Researcher: The target is a KaiB domain-containing protein from Hyphomicrobiales: MSPSLDMNATGARCRLELYVAGDTLNSRRAAQNLKRLMEDLIEPVTVTTVDVLKEPKLAFEQGIFVTPSLIARDGERMSLVIGDLSDQELVVRSLEPLGLIANRRP

The starting minibinder is: SETIEEKAERIFNMAIDLLLVFVAYTRTYPDDPAKYEKILRVVREAMKKYAREARGDRALRKAIRKLLRDFAKEVKDDPEAKKFLEELIKFFR

Predicted starting complex, target first:
Amino acid sequence: MSPSLDMNATGARCRLELYVAGDTLNSRRAAQNLKRLMEDLIEPVTVTTVDVLKEPKLAFEQGIFVTPSLIARDGERMSLVIGDLSDQELVVRSLEPLGLIANRRP
Amino acid sequence: SETIEEKAERIFNMAIDLLLVFVAYTRTYPDDPAKYEKILRVVREAMKKYAREARGDRALRKAIRKLLRDFAKEVKDDPEAKKFLEELIKFFR
Repeated sequence: MSPSLDMNATGARCRLELYVAGDTLNSRRAAQNLKRLMEDLIEPVTVTTVDVLKEPKLAFEQGIFVTPSLIARDGERMSLVIGDLSDQELVVRSLEPLGLIANRRP
Repeated sequence: SETIEEKAERIFNMAIDLLLVFVAYTRTYPDDPAKYEKILRVVREAMKKYAREARGDRALRKAIRKLLRDFAKEVKDDPEAKKFLEELIKFFR
């Protein structure tokens, strides 16, 4: 019975999956911006990076045809952020409904 | 704050990512008769904002087309890649 009670290795309910295309400029930018995003998260997450050039079937089965892209998952809920994560308003708008980041006004 | 050159390179680099994904797709599903249609539908949506960004800026569209055409010369021995790049150029005419 207990496998359905397993949290991932960090005790997180949410997973972030970053899809990239090799070591292009945009792939590196997305990884850097994800690292900065991790500092703003208010819940723990697990993070996985998928290189479409190395695991193409995995990416295409998830519907990823544009990289970089970030999928955030909480059970059946998911949010997709296309791009290198440099658009902070888009990131906040996409992740706030999952409880991963607080919407802050300047 | 971005120069035309910086904008063109940003859009060109996104086009390179799209090309790499396209190549990965065609190698993974070589017999898919709808490979162009599947990819171009998704590419159209991703490119829509960049095409809009460039629509009012003739110099930007020209710079983007030049980068894509110059790169297409480097992949002339790969007709699928060249054809894909030519489809991308159409967004910036």

Every structure and binding outcome here is computed, not measured.

The first variant takes binder aspartate 17 to histidine and tyrosine 25 to leucine, both in helix 1. Asp17 hydrogen-bonds to target Thr24, and Tyr25 packs against target Phe60 and Phe65. Does this help or hurt?

Modeller: It hurts badly in the prediction, with no reliable pose. Either losing the carboxylate or removing the aromatic ring could be responsible.

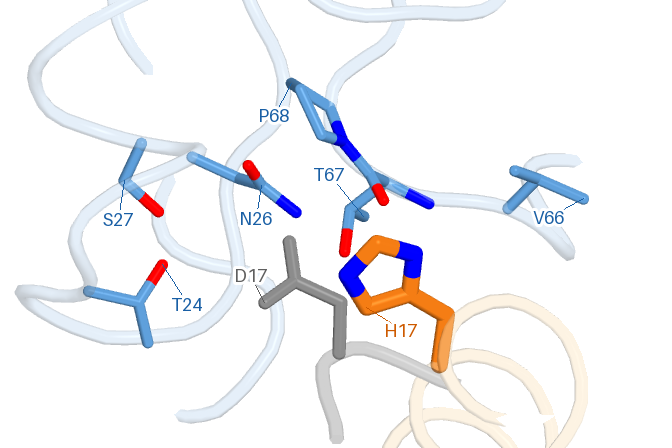
Aspartate 17 to histidine near target Thr24 and Thr67, with the old side chain gray, the new orange and target residues blue. These views use one predicted model apiece and draw its polar contacts as dashes; the text counts only contacts that most of the models share.

Researcher: Verdict on aspartate 17 to glutamine, with isoleucine 39 to tyrosine in helix 2, where Ile39 touches target Phe65?

Modeller: Predicted to be detrimental. Gln17 hydrogen-bonds to target Thr24 and Thr67, and Tyr39 still meets Phe65, but binder Val21 loses both target phenylalanines. The larger side chains may shift the packing.

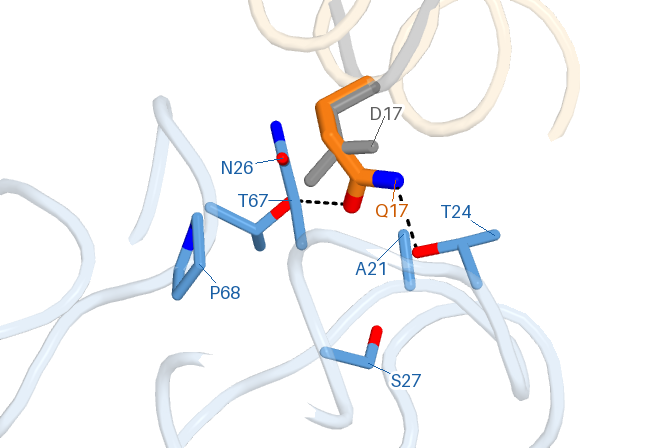
Aspartate 17 to glutamine near target Thr24, Asn26 and Thr67.

Researcher: Is binding enhanced by arginine 58 to proline and leucine 67 to methionine? Both are in binder helix 3, without steady target contact.

Modeller: Yes, predicted binding is enhanced, and this becomes the running best. Neither new residue engages the target, so any effect is presumably indirect. Binder Val21 trades target Phe60 for Val52, Tyr25 also gains Val52, and Ala24 reaches target Leu53.

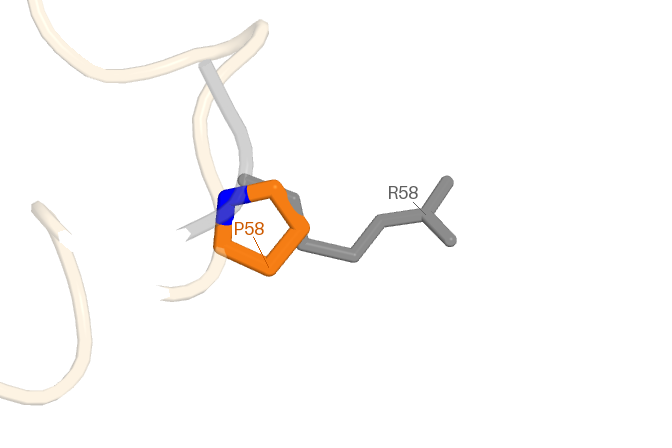
Arginine 58 to proline, with no target residue close enough to draw.

Researcher: On that design, Asp17 hydrogen-bonds to target Thr24 and Thr67, and binder Leu20 touches target Leu53. Do aspartate 17 to histidine and leucine 20 to methionine help or hurt?

Modeller: They hurt predicted binding greatly. His17 keeps those bonds and Met20 adds target Ala21 and Thr24, but binder Asn13 loses its backbone hydrogen bond to target Asn26, and Val21 leaves target Thr67. Extra bulk may push the helix out of place.

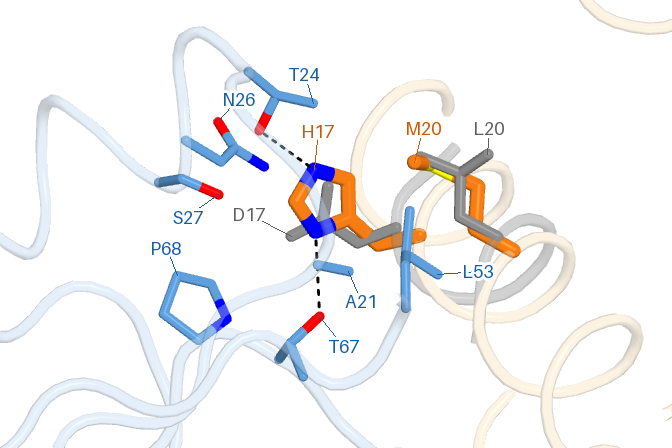
Aspartate 17 to histidine and leucine 20 to methionine near target Ala21, Thr24 and Leu53.

Researcher: Verdict on alanine 24 to methionine and threonine 28 to tryptophan? In helix 1, Ala24 rests on target Leu53, and Thr28 on target Pro56 and Lys57.

Modeller: Severely detrimental in the model, which finds no dependable pose. One or both sites probably lack room for a large side chain.

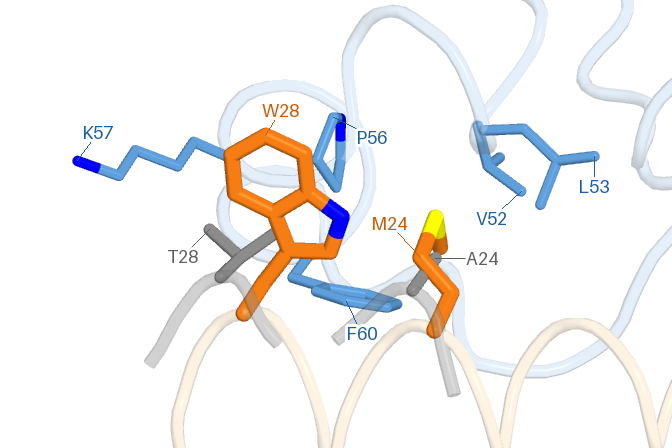
Alanine 24 to methionine and threonine 28 to tryptophan near target Leu53, Pro56 and Lys57.

Researcher: Binder Val21 contacts target Val52, Phe65 and Thr67, and the binder's loop residue Tyr29 contacts target Phe60. Is binding enhanced by valine 21 to glutamine with tyrosine 29 to glycine?

Modeller: No, predicted binding is sharply diminished, and the pose is uncertain. A polar amide likely suits this greasy patch poorly, and glycine offers Phe60 no side chain.

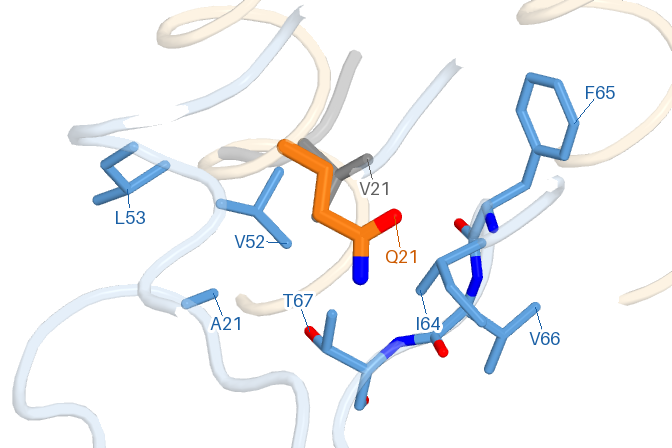
Valine 21 to glutamine, overlaid on the earlier pose near target Val52, Phe65 and Thr67.

Researcher: Do methionine 14 to asparagine and lysine 62 to arginine help or hurt? Met14, in helix 1, grazes target Asn26, Val66 and Thr67; Lys62, in helix 3, has no steady contact.

Modeller: They help in the prediction, and both carry into the running best. Asn14 hydrogen-bonds to target Asn26, which binder Asp17 now touches too, though Val21 leaves target Thr67. Pairing the amides plausibly explains the gain, but Arg62, still without steady contact, could contribute.

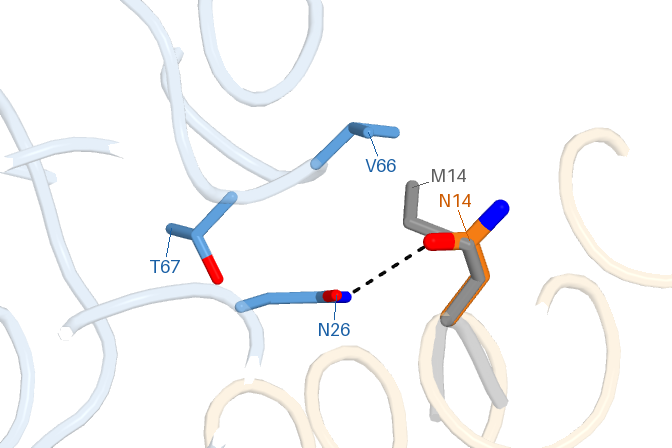
Methionine 14 to asparagine near target Asn26, Val66 and Thr67.

Researcher: Verdict on valine 21 to threonine and tyrosine 29 to lysine? Val21 now sits against target Val52 and Phe65, and Tyr29 against target Phe60.

Modeller: Strongly detrimental, as computed. Thr21 hydrogen-bonds to target Thr67 but loses Val52, and Lys29 finds no lasting partner. Binder Asp17 loses its Thr67 bond, and Leu20 leaves target Leu53. The new hydrogen bond apparently cannot replace hydrophobic packing.

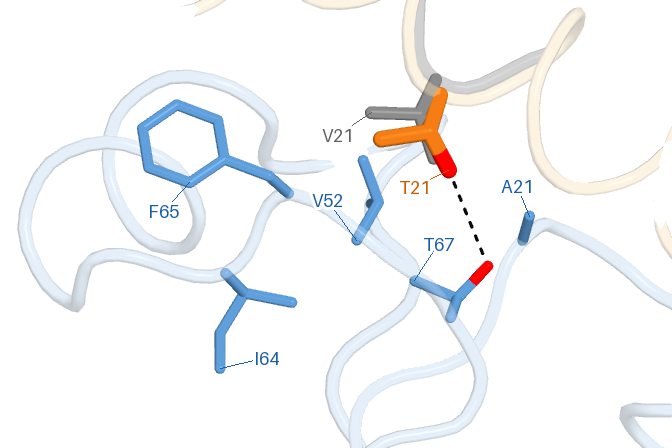
Valine 21 to threonine near target Val52, Phe65 and Thr67.

Researcher: Is binding enhanced by tyrosine 29 to glutamine with tyrosine 50 to alanine? Besides Tyr29 on target Phe60, this involves Tyr50 in helix 2, which brushes target Val66.

Modeller: No, the model has it diminished. Gln29 only skims target Lys57, and Ala50 has no steady contact. Losing the ring against Phe60 is a likely cost, though Tyr50 may also support the fold.

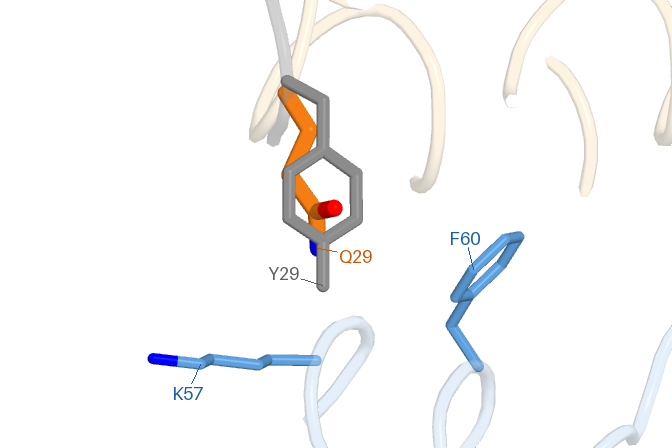
Tyrosine 29 to glutamine near target Lys57 and Phe60.

Researcher: Does it help or hurt to take valine 21 to alanine, at target Val52 and Phe65, and lysine 38 to arginine, in helix 2 just reaching target Phe60?

Modeller: Predicted to hurt. Arg38 packs against target Phe65, but Ala21 hardly reaches its partners, and binder Tyr25 loses a hydrogen bond to the target's Phe60 backbone. Alanine probably underfills the site.

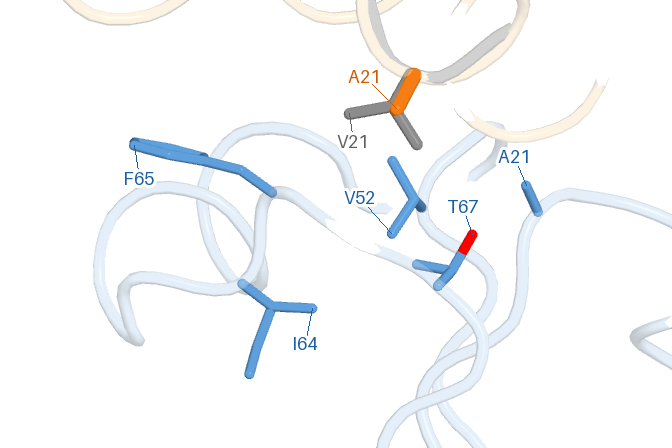
Valine 21 to alanine near target Val52 and Phe65.

Researcher: Verdict on threonine 28 to proline and valine 42 to leucine? Thr28 contacts target Pro56 and Lys57; Val42, in helix 2, contacts target Phe65.

Modeller: Detrimental, by prediction. Leu42 keeps Phe65, but Pro28 retains only faint contact, and binder Leu20 and Val21 lose target Leu53 and Val52, respectively. Proline may distort the end of helix 1, or leucine may crowd the interface.

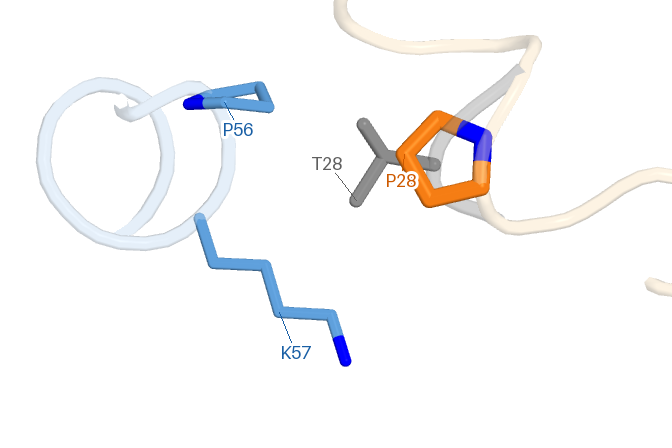
Threonine 28 to proline near target Pro56 and Lys57.

Researcher: Is binding enhanced by valine 42 to alanine, beside target Phe65, with alanine 46 to valine, where helix 2 lightly touches target Val66?

Modeller: No, predicted binding is essentially unaltered, so the running best stays. Ala42 still meets Phe65, and Val46 packs against Val66. The size changes may offset each other.

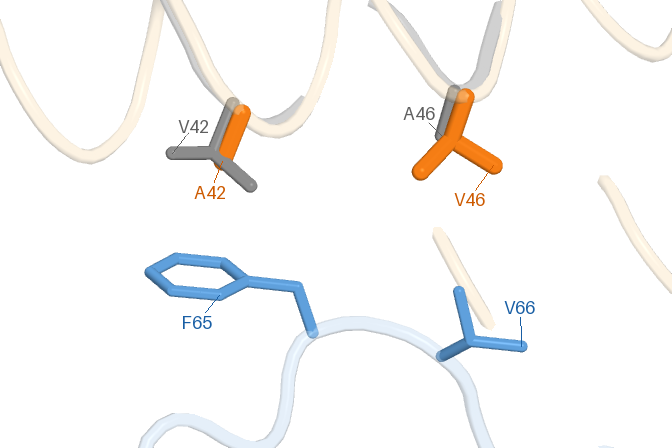
Valine 42 to alanine and alanine 46 to valine near target Phe65 and Val66.

Researcher: Do asparagine 13 to aspartate and leucine 18 to isoleucine help or hurt? In helix 1, Asn13 touches target Leu25 and makes a backbone hydrogen bond with target Asn26; Leu18 grazes target Phe65.

Modeller: They hurt heavily in the model. Asp13 keeps Leu25 and forms a salt bridge with target Arg29, but loses the Asn26 bond. Ile18 has no steady contact, and binder Asp17 loses its bond to target Thr67. The salt bridge may draw the helix into a poorer position.

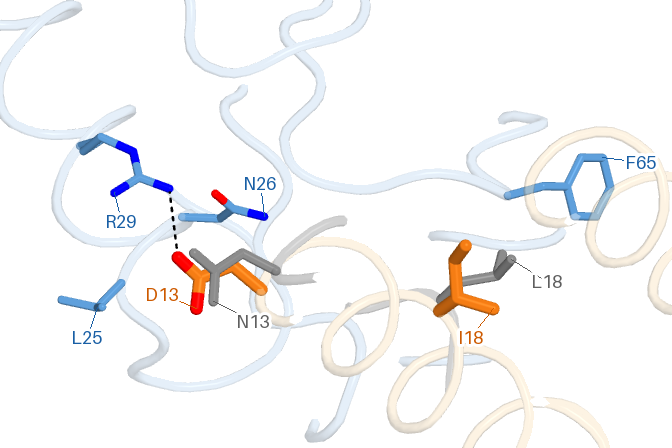
Asparagine 13 to aspartate and leucine 18 to isoleucine near target Leu25, Asn26, Arg29 and Phe65.

Researcher: Verdict on asparagine 14 to isoleucine and threonine 28 to lysine? Asn14 bonds to target Asn26, and Thr28 lies against target Pro56 and Lys57.

Modeller: Predicted to be highly detrimental, with no convincing pose. Isoleucine's side chain cannot hydrogen-bond, and Lys28 may repel target Lys57.

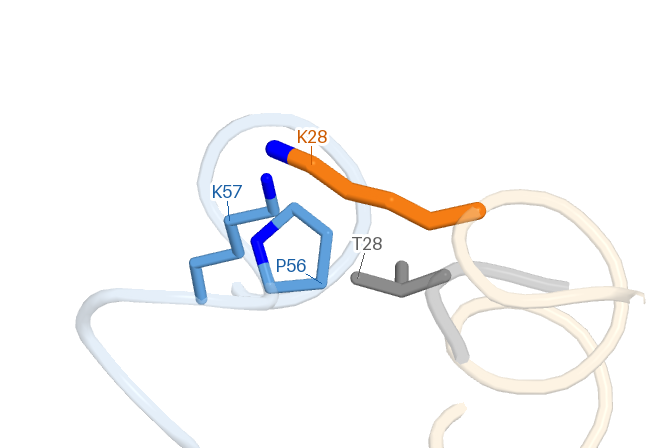
Threonine 28 to lysine, overlaid on the earlier pose near target Pro56 and Lys57.

Researcher: Is binding enhanced by aspartate 17 to alanine and alanine 24 to leucine? Asp17 engages target Thr24, Asn26 and Thr67, while Ala24 touches target Leu53.

Modeller: No, predicted binding is greatly diminished, without a trustworthy pose. Ala17 gives up side-chain hydrogen bonding, and Leu24 may overfill a tight spot.

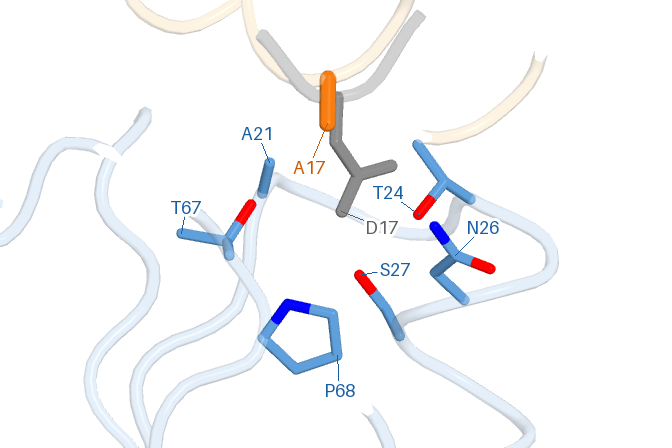
Aspartate 17 to alanine, overlaid on the earlier pose near target Thr24, Asn26 and Thr67.

Researcher: Do asparagine 14 to alanine, at the bond to target Asn26, and leucine 18 to histidine, at the edge of target Phe65, help or hurt?

Modeller: They hurt markedly, as modelled. His18 packs against target Val66, but Ala14 scarcely touches Asn26, and binder Asp17 switches a hydrogen bond from target Thr67 to Asn26. Disrupting this polar network may be the cost, though histidine could also fit poorly.

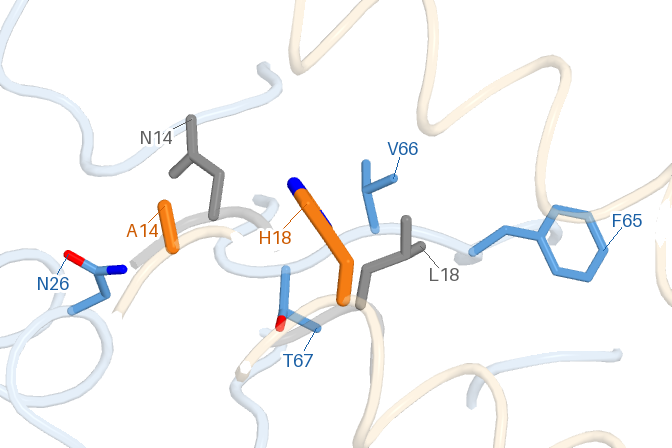
Asparagine 14 to alanine and leucine 18 to histidine near target Asn26, Phe65 and Val66.

Researcher: Verdict on aspartate 17 to serine and valine 21 to lysine? Asp17 bonds to target Thr24 and Thr67; Val21 contacts target Val52 and Phe65.

Modeller: Very detrimental in the prediction, with no credible pose. Serine may be too short to bridge the threonines, and lysine would bring charge into a hydrophobic patch.

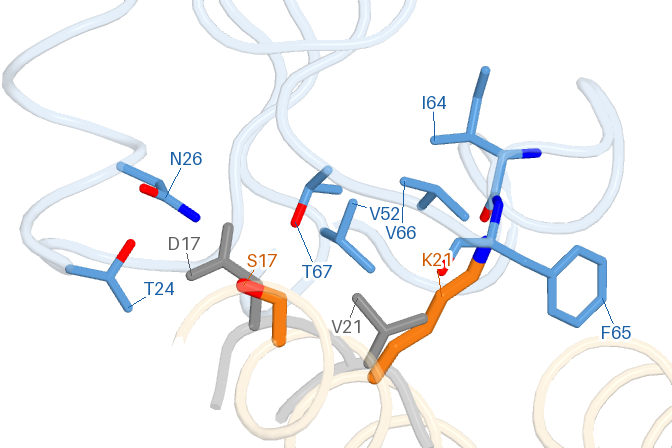
Aspartate 17 to serine and valine 21 to lysine, overlaid on the earlier pose near target Thr24, Val52, Phe65 and Thr67.

Researcher: Which design is best overall?

Modeller: The one combining methionine 14 to asparagine, arginine 58 to proline, lysine 62 to arginine and leucine 67 to methionine. It is predicted to bind better than the start, with a confidently modelled interface: SETIEEKAERIFNNAIDLLLVFVAYTRTYPDDPAKYEKILRVVREAMKKYAREARGDPALRRAIRKMLRDFAKEVKDDPEAKKFLEELIKFFR

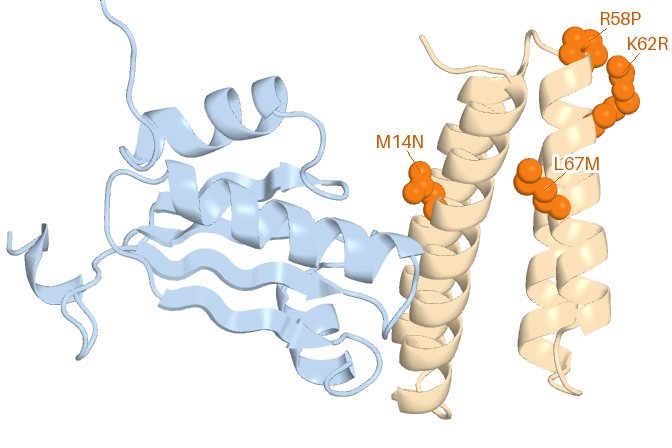
The final complex, with the target pale blue, the binder pale orange and side chains differing from the start as orange spheres.

Researcher: What does this target want from a binder?

Modeller: Mutations came in pairs, so individual roles are inferred. The predictions favor compact polar residues early in binder helix 1: Asn13 and Asn14 at target Asn26, and Asp17 bridging target Thr24 and Thr67.

Further along, they favor hydrophobic packing, with Leu20 on target Ala21 and Leu53, Val21 on target Val52 and Phe65, and small Ala24 and Thr28 against the target's Leu53 to Lys57 stretch. Binder Tyr25 covers target Phe60 and Phe65 and hydrogen-bonds to the nearby backbone. Tyr29, Lys35, Ile39 and Val42 complete the binder's packing around those rings.

The predictions argue against replacing binder Asp17, making position 21 polar or smaller, adding bulk at 24 or 28, and removing the rings at 25 or 29. A new hydrogen bond or salt bridge is no assurance of gain when existing contacts are lost.